The target is a transcription-repair-coupling factor C-terminal domain-containing protein from Mesangiospermae.

Target sequence: MVDQFRLKPIPYKDVQLDINISPHLSSEYISYLENPVELLNEAAQAAEQDIWNLMQFTEDLRRQYGKEPRDMELLLKKLYVRRMAADLGISRIYPSGKMIIMKTNMSRKVFRLMEETMASETHRNSLSFTGKEIKSLVGISKKTYIWERRE

Starting minibinder: MSKKEKKKFILFEIFLHLLNGDDDVTDEDLETLVKMVEEDKSSEEIADYFRKNGKIGSLDLLFIFFKIS

Backbone model:
């Protein structure tokens, strides 16, 4: 029996994050890091393991190098989004027009309960459910993803 | 709804906030949010706090949320 209030996790590698951003660390920041290739590999491995390892990596990064710059922040956000999607049972995230589409294993009953309990009126007013997908307007203000940067 | 179920929906809401890119939440705001949930503060009380004190980054909000549970 599928638990009505459980979001069934999926493997991290199975999450399809179709956000067309490849965060690039600046040469200035890279020269500040002791071993940037090893650091990036550690971040990716931490995200693949679980949310706790990714959080520990972030904490260690900030302890050693301070608050990360925007490009590193975007890289971390992409890792966290993919990690959280796996934990929440979201198998694909992609933009479509003014919306973000999330392929979900959530039932309609769970979606309606979630919608009713959301603290944000903006979220309550911006979500719809189509049986396998949650559609979210990209903010009621206007929007682009903050990490949709093209170089 | 149990407290644990509510926490999962809060987690999903933080996830949505991160995706939508509207993200000015501070570490202090994340910590306060988690405390408010664990103290059984109402949704309105939590929303009022963030309205008055500005927003934190969703990444930082998520970070503290997991570390406190």
């Amino acid at each position: 029996m599928v638990d009505q209030f459980r979001l069934k996790p999926i493997p991290y590698k199975d999450v399809q994050l179709d956000i067309n951003i490849s965060p690039h660390l600046s040469s200035e920041y890279i020269s500040y890091l002791e071993n940037p290739v090893e650091l990036l590999n550690e971040a990716a491995q931490a995200a693949e393991q679980d949310i706790w390892n990714l959080m520990q990596f972030t904490e260690d990064l900030r302890r050693q190098y301070g608050k990360e710059p925007r490009d590193m922040e975007l890289l971390l956000k992409k890792l966290y989004v993919r990690r959280m999607a796996a934990d929440l049972g979201i198998s694909r995230i992609y933009p479509s027009g003014k919306m973000i589409i999330m392929k979900t294993n959530m039932s309609r009953k769970v979606f309606r309960l979630m919608e009713e309990t959301m603290a944000s009126e903006t979220h309550r007013n911006s979500l719809s459910f189509t049986g396998k997908e949650i559609k979210s307007l990209v903010g009621i203000s206007k929007k682009t993803y903050i990490w949709e940067r093209r170089e | 709804m149990s407290k644990k179920e509510k926490k999962k929906f809060i987690l999903f809401e933080i996830f949505l906030h991160l995706l939508n890119g509207d993200d000015d939440v501070t570490d202090e705001d994340l910590e306060t949010l988690v405390k408010m949930v664990e103290e059984d503060k109402s949704s309105e009380e939590i929303a009022d706090y963030f309205r008055k004190n500005g927003k934190i980054g969703s990444l930082d909000l998520l970070f503290i949320f997991f570390k406190i549970s």

All structures and mutation effects here were predicted by computer, not measured.

## Candidate 1

If I had to sum up Glu5 to Asn with Phe15 to Tyr in a word, the prediction was neutral. In the binder's first helix, Asn5 still touched target Phe5. Tyr15 kept the old ring's hydrophobic contacts, including target Val81, Met84 and Leu88, and also reached Met102 without evident benefit. The starting design remained the template.

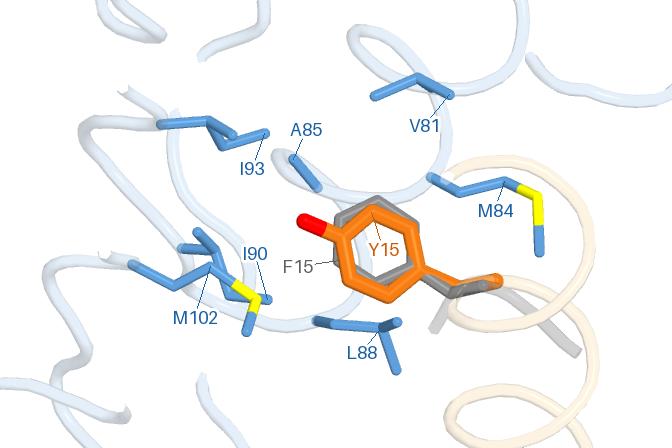
Phe15 to Tyr, with the old side chain gray, the new one orange, and target residues including Val81, Met84 and Met102 blue. These views use one predicted model apiece and draw its polar contacts as dashes; some don't hold up in repeat predictions, and the text doesn't count them.

## Candidate 2

Phe63 to Leu was likely a large improvement. On the second helix, the ring had lain against target Met55 and Glu59, whereas leucine touched only Met55. A smaller hydrophobe may have suited the methionine without crowding the charged glutamate. This became the template.

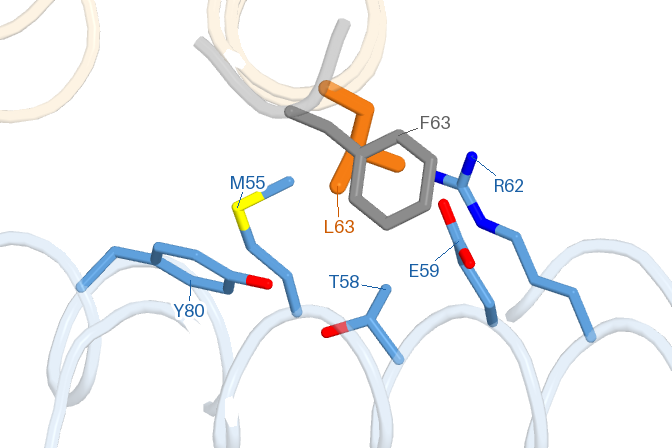
Phe63 to Leu beside target Met55, Thr58 and Glu59.

## Candidate 3

Were the binder to take on Leu18 to Glu, the predicted result would be a large loss of binding. This first-helix position traded packing against target Met84 for a salt bridge to Lys77, and the binder shifted. The charge pair apparently could not replace the nonpolar contact.

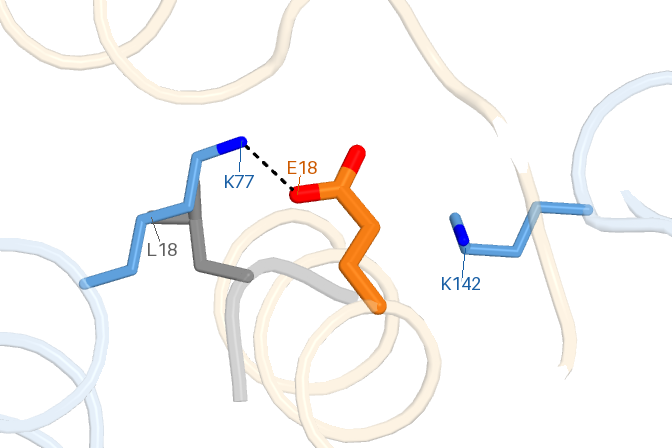
Leu18 to Glu with target Lys77 and Lys142, the old binder overlaid on the new pose.

## Candidate 4

Carrying Phe12 to Ser and Glu13 to Phe, the binder formed a far weaker predicted interaction than the template. Phe12 had nestled among target Leu88, Ile90, Met114 and Met118, while Glu13 had hydrogen-bonded to target His123 and the backbone of Ala119 and Ser120. The mutant could not be placed reliably, perhaps because both positions lost their matching chemistry.

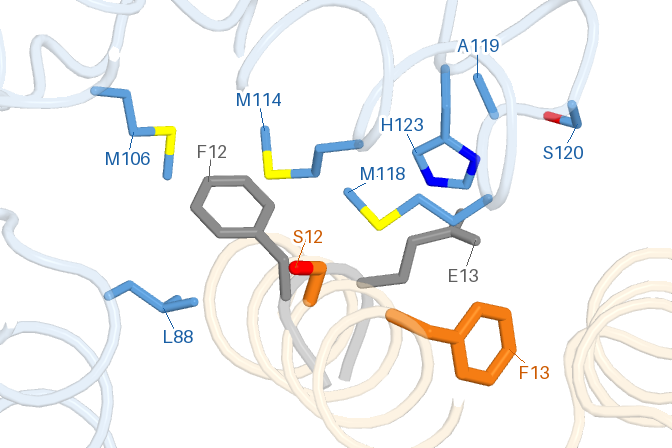
Phe12 to Ser and Glu13 to Phe with target Leu88, Met114 and His123.

## Candidate 5

In short, the prediction for Leu11 to Phe, Glu13 to His and Asp27 to Glu was much worse. Phe11 reached beyond target Met84 to Asp87 and Leu88, but His13 lost the glutamate's hydrogen bonds. In the binder's loop, Glu27 lost those that aspartate had made with target Ser120, Glu121 and Thr122. These polar losses may have outweighed the added packing.

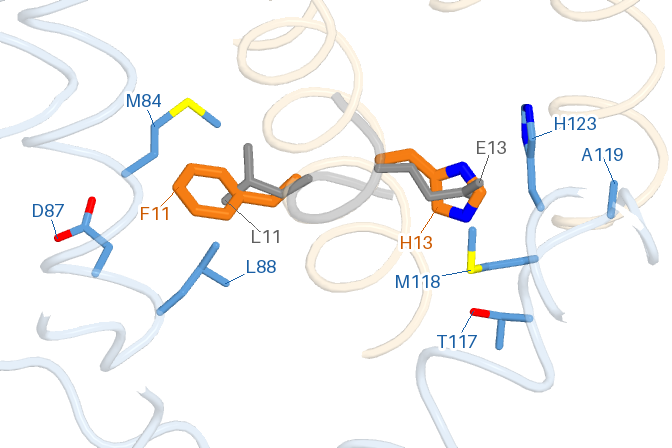
Glu13 to His and Leu11 to Phe with target Met84, Leu88 and Met118.

## Candidate 6

Ser58 to Arg was likely a major setback. This second-helix serine had only grazed target Lys77, and arginine found no lasting partner. A bulky positive group might be unwelcome near that lysine, but the contacts did not clearly explain the drop.

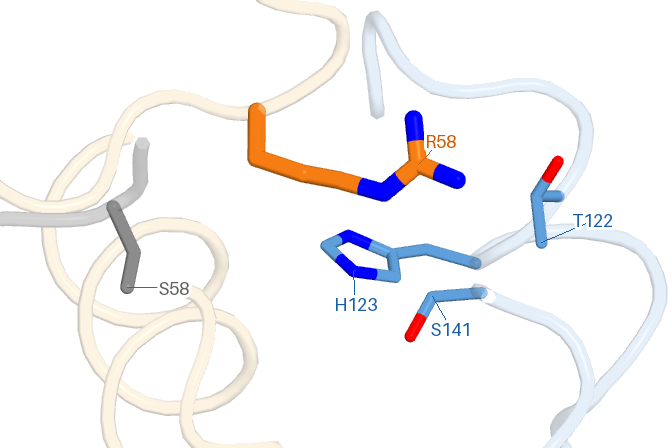
Ser58 to Arg with target Thr122, His123 and Ser141, the old binder overlaid on the new pose.

## Candidate 7

With Glu5 to Leu, Glu13 to Asp and Leu63 to Phe, the expected result was a large loss of binding. Leu5 loosened the contact with target Phe5, and the shorter Asp13 lost the backbone bond to target Ala119 while keeping those to Ser120 and His123. Phe63 again met target Glu59, and undoing the earlier gain probably contributed.

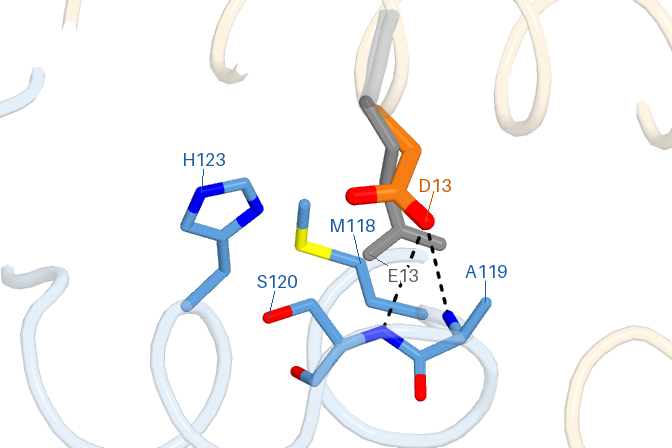
Glu13 to Asp beside target Ala119, Ser120 and His123.

## Candidate 8

Carrying Glu5 to Leu, Asp23 to Arg and Glu31 to Leu, the binder had a much weaker modelled interaction than the template. Leu5 still lay against target Phe5, but the binder's loop lost Asp23's salt bridge to target Lys77 and Glu31's contact with target Ala119. Neither loop replacement found a steady partner, and the blame could not be apportioned.

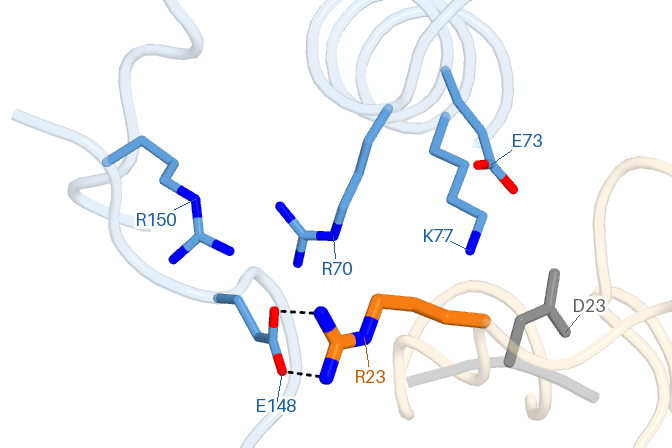
Asp23 to Arg with target Arg70, Glu73 and Lys77.

## Candidate 9

The computed verdict on Phe9 to Ala with Leu59 to Tyr was far worse. Phe9 had covered target Val110, Leu113 and Met114, whereas alanine touched target Phe5 and Thr117. On the second helix, Tyr59 kept target Tyr80 but lost Leu76 and Lys77. Poorer packing on either helix could have been responsible.

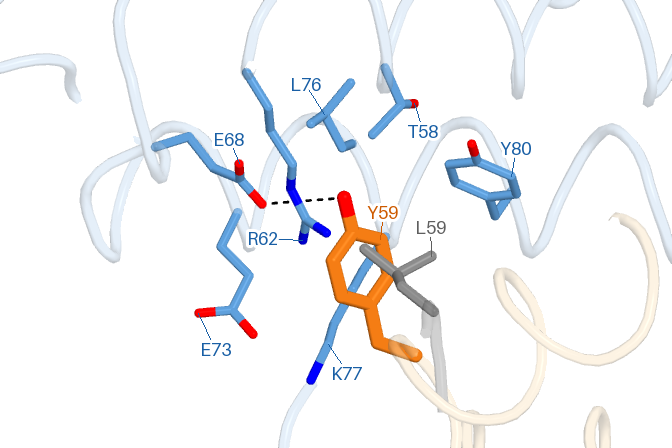
Leu59 to Tyr with target Leu76, Lys77 and Tyr80.

## Candidate 10

Phe9 to Pro with Phe12 to Leu was likely a severe setback. Both rings had packed around target Met114, and without them no dependable binding arrangement emerged. Proline, which lacks a backbone NH, may also have disturbed the first helix.

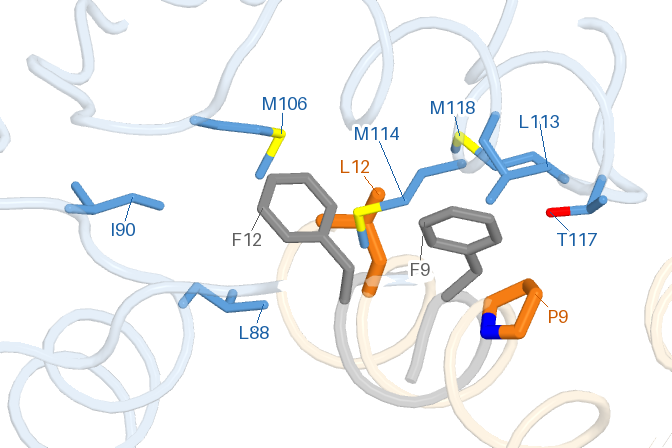
Phe9 to Pro and Phe12 to Leu with target Leu88, Leu113 and Met114.

## Candidate 11

Were the binder to adopt Asp27 to Phe, predicted binding would fall sharply. The loop's hydrogen bonds to target Ser120, Glu121 and Thr122 vanished, the binder moved, and its Glu13 let go of target His123. This lone mutation suggested that the short carboxylate helped hold the binder in place.

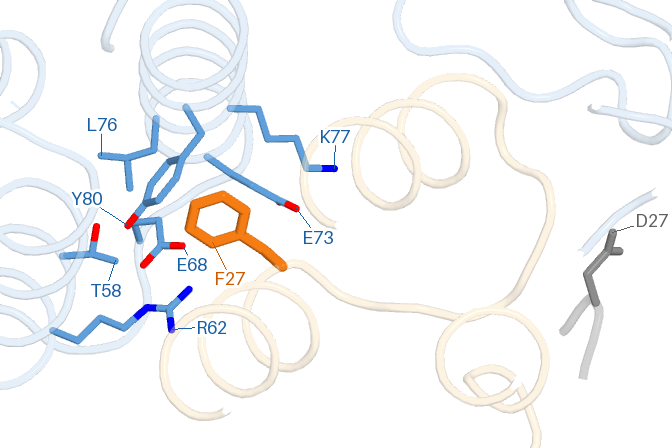
Asp27 to Phe with target Arg62, Lys77 and Tyr80, the old binder overlaid on the new pose.

## Candidate 12

With Glu13 to Phe, Phe15 to His and Phe66 to Leu, the computed interaction was far weaker than the template's. Phe13 replaced hydrogen bonds with packing against target Met118, Leu127 and Ser136, the more polar His15 retained only target Met84, and the binder shifted. Leu66 preserved contacts with target Ile51, Trp52 and Met55, so the first-helix mutations seemed likelier causes.

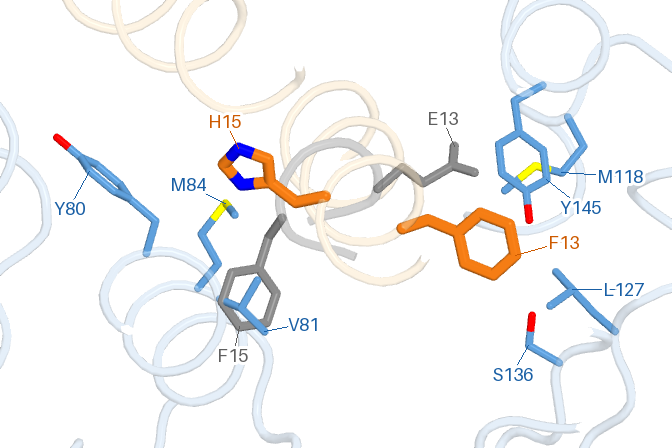
Glu13 to Phe and Phe15 to His with target Met84, Met118 and Leu127, the old binder overlaid on the new pose.

## Candidate 13

Summed up, Glu5 to Tyr, Leu11 to Met and Asp27 to Thr were predicted to be much worse. Tyr5 stayed against target Phe5 and Met11 added target Leu88, but Thr27 lost the bonds around target Ser120. As with glutamate earlier, being polar did not seem enough to replace aspartate.

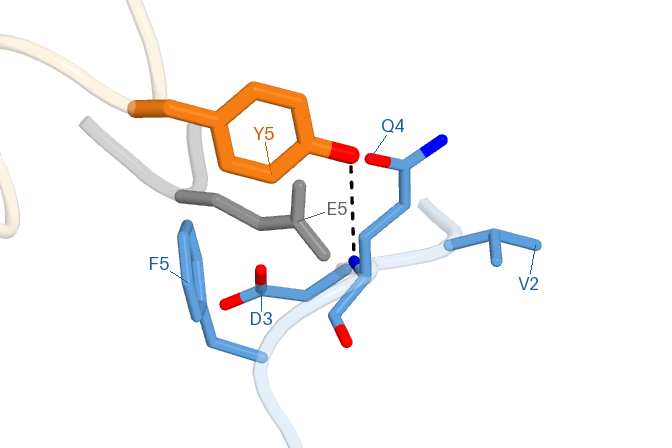
Glu5 to Tyr with target Asp3, Gln4 and Phe5.

## Candidate 14

Phe15 to Leu with Asp23 to Pro was likely an improvement. Leu15 kept only target Val81 and Met84, while Pro23 gave up the salt bridge to target Lys77 and just brushed Ile146. However, binder Leu11, Phe12 and Ile14 gained target Leu88, Met102 and Met84, respectively, so the helix may have settled more snugly. Both mutations entered the template.

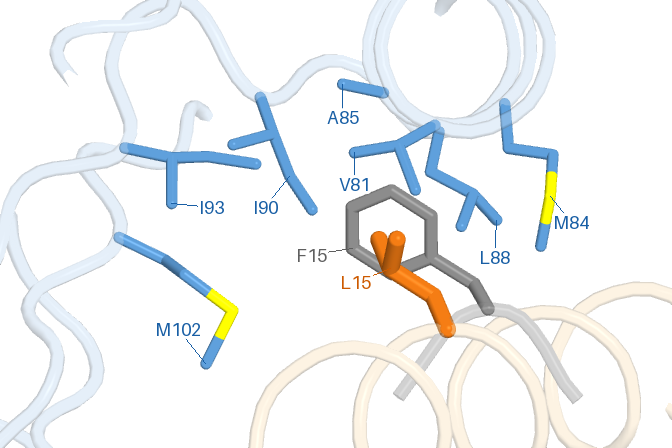
Phe15 to Leu with target Val81, Met84 and Leu88.

## Candidate 15

Adding His17 to Tyr brought a large predicted loss of binding. This first-helix histidine had only skimmed target His123. Tyrosine packed against it, but binder Glu13 lost its own packing there, and binder Glu31 and Val34 left target Ala119. The larger ring may have displaced useful neighbors.

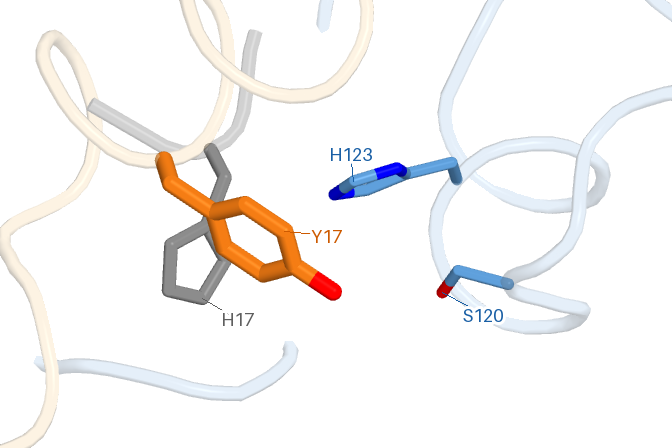
His17 to Tyr with target Ser120 and His123.

## Candidate 16

Carrying His17 to Tyr, Pro23 to Asp and Phe66 to Leu, the binder formed a stronger predicted interaction than the template. The restored Asp23 made salt bridges to target Arg70 and Lys77, Leu66 kept target Ile51 and Met55, and Tyr17 again leaned on target His123. Since tyrosine alone had fared badly, its companions apparently offset or removed its cost. All three were carried forward.

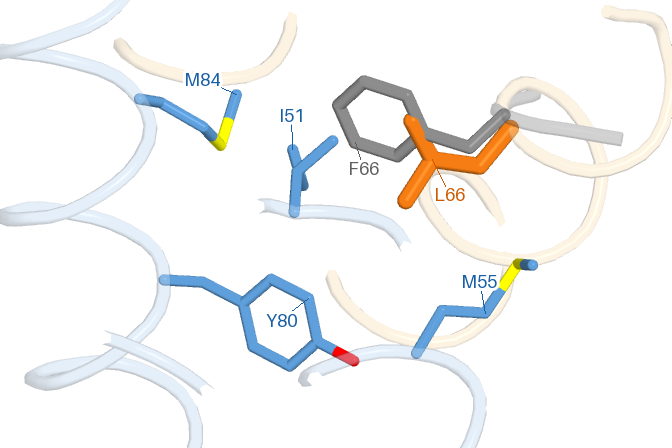
Phe66 to Leu beside target Ile51 and Met55.

## Candidate 17

In brief, the forecast for Leu16 to Asp with Leu59 to Met was far worse. Asp16 hydrogen-bonded to target His123 and Ser136 but abandoned Met102 and Leu127, and binder Glu13 lost its bond to target His123. Met59 kept target Leu76 and Tyr80 and added Lys77, so a charge in a largely nonpolar site was the likelier problem.

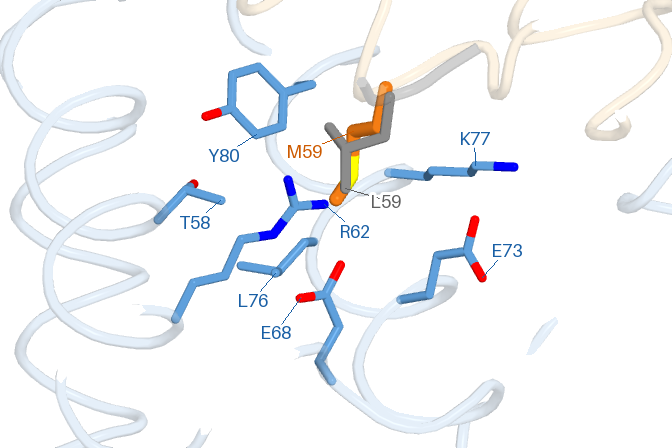
Leu59 to Met beside target Leu76, Lys77 and Tyr80.

## What the predictions favored

The best design was candidate 16, which differed from the start by Phe15 to Leu, His17 to Tyr, Phe63 to Leu and Phe66 to Leu, and had far better predicted binding.

Final sequence: MSKKEKKKFILFEILLYLLNGDDDVTDEDLETLVKMVEEDKSSEEIADYFRKNGKIGSLDLLLIFLKIS

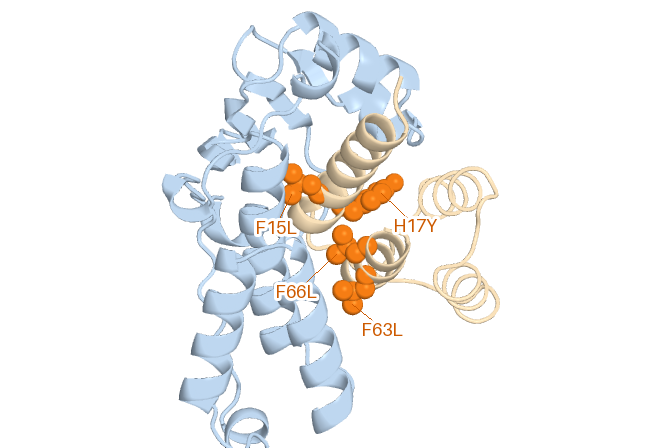
The final complex, with the target pale blue, the binder pale orange and side chains that differ from the start as orange spheres.

The predictions favored a hydrophobic face on the binder's first helix: Phe9 and Phe12 around target Met114, Leu15 and Leu18 against target Val81 and Met84, and Leu16 against target Met102 and Leu127. On the second helix they favored leucines at 59, 63 and 66, facing target Tyr80, Met55 and Ile51. Only Leu63's benefit was isolated; Leu15 and Leu66 arrived with other mutations, and Tyr17 was unfavorable alone.

Around this core, they favored binder Glu13 and Asp27 hydrogen-bonding to the target's Ala119 to His123 stretch. Binder Asp23 paired with target Arg70 and Lys77, though one improved candidate did without it. They argued against charges at binder positions 16 and 18, arginine at 58, shrinking Phe9 or Phe12, and replacing Glu13 or Asp27, although positions 9, 12 and 13 were only changed in combinations, as was 16.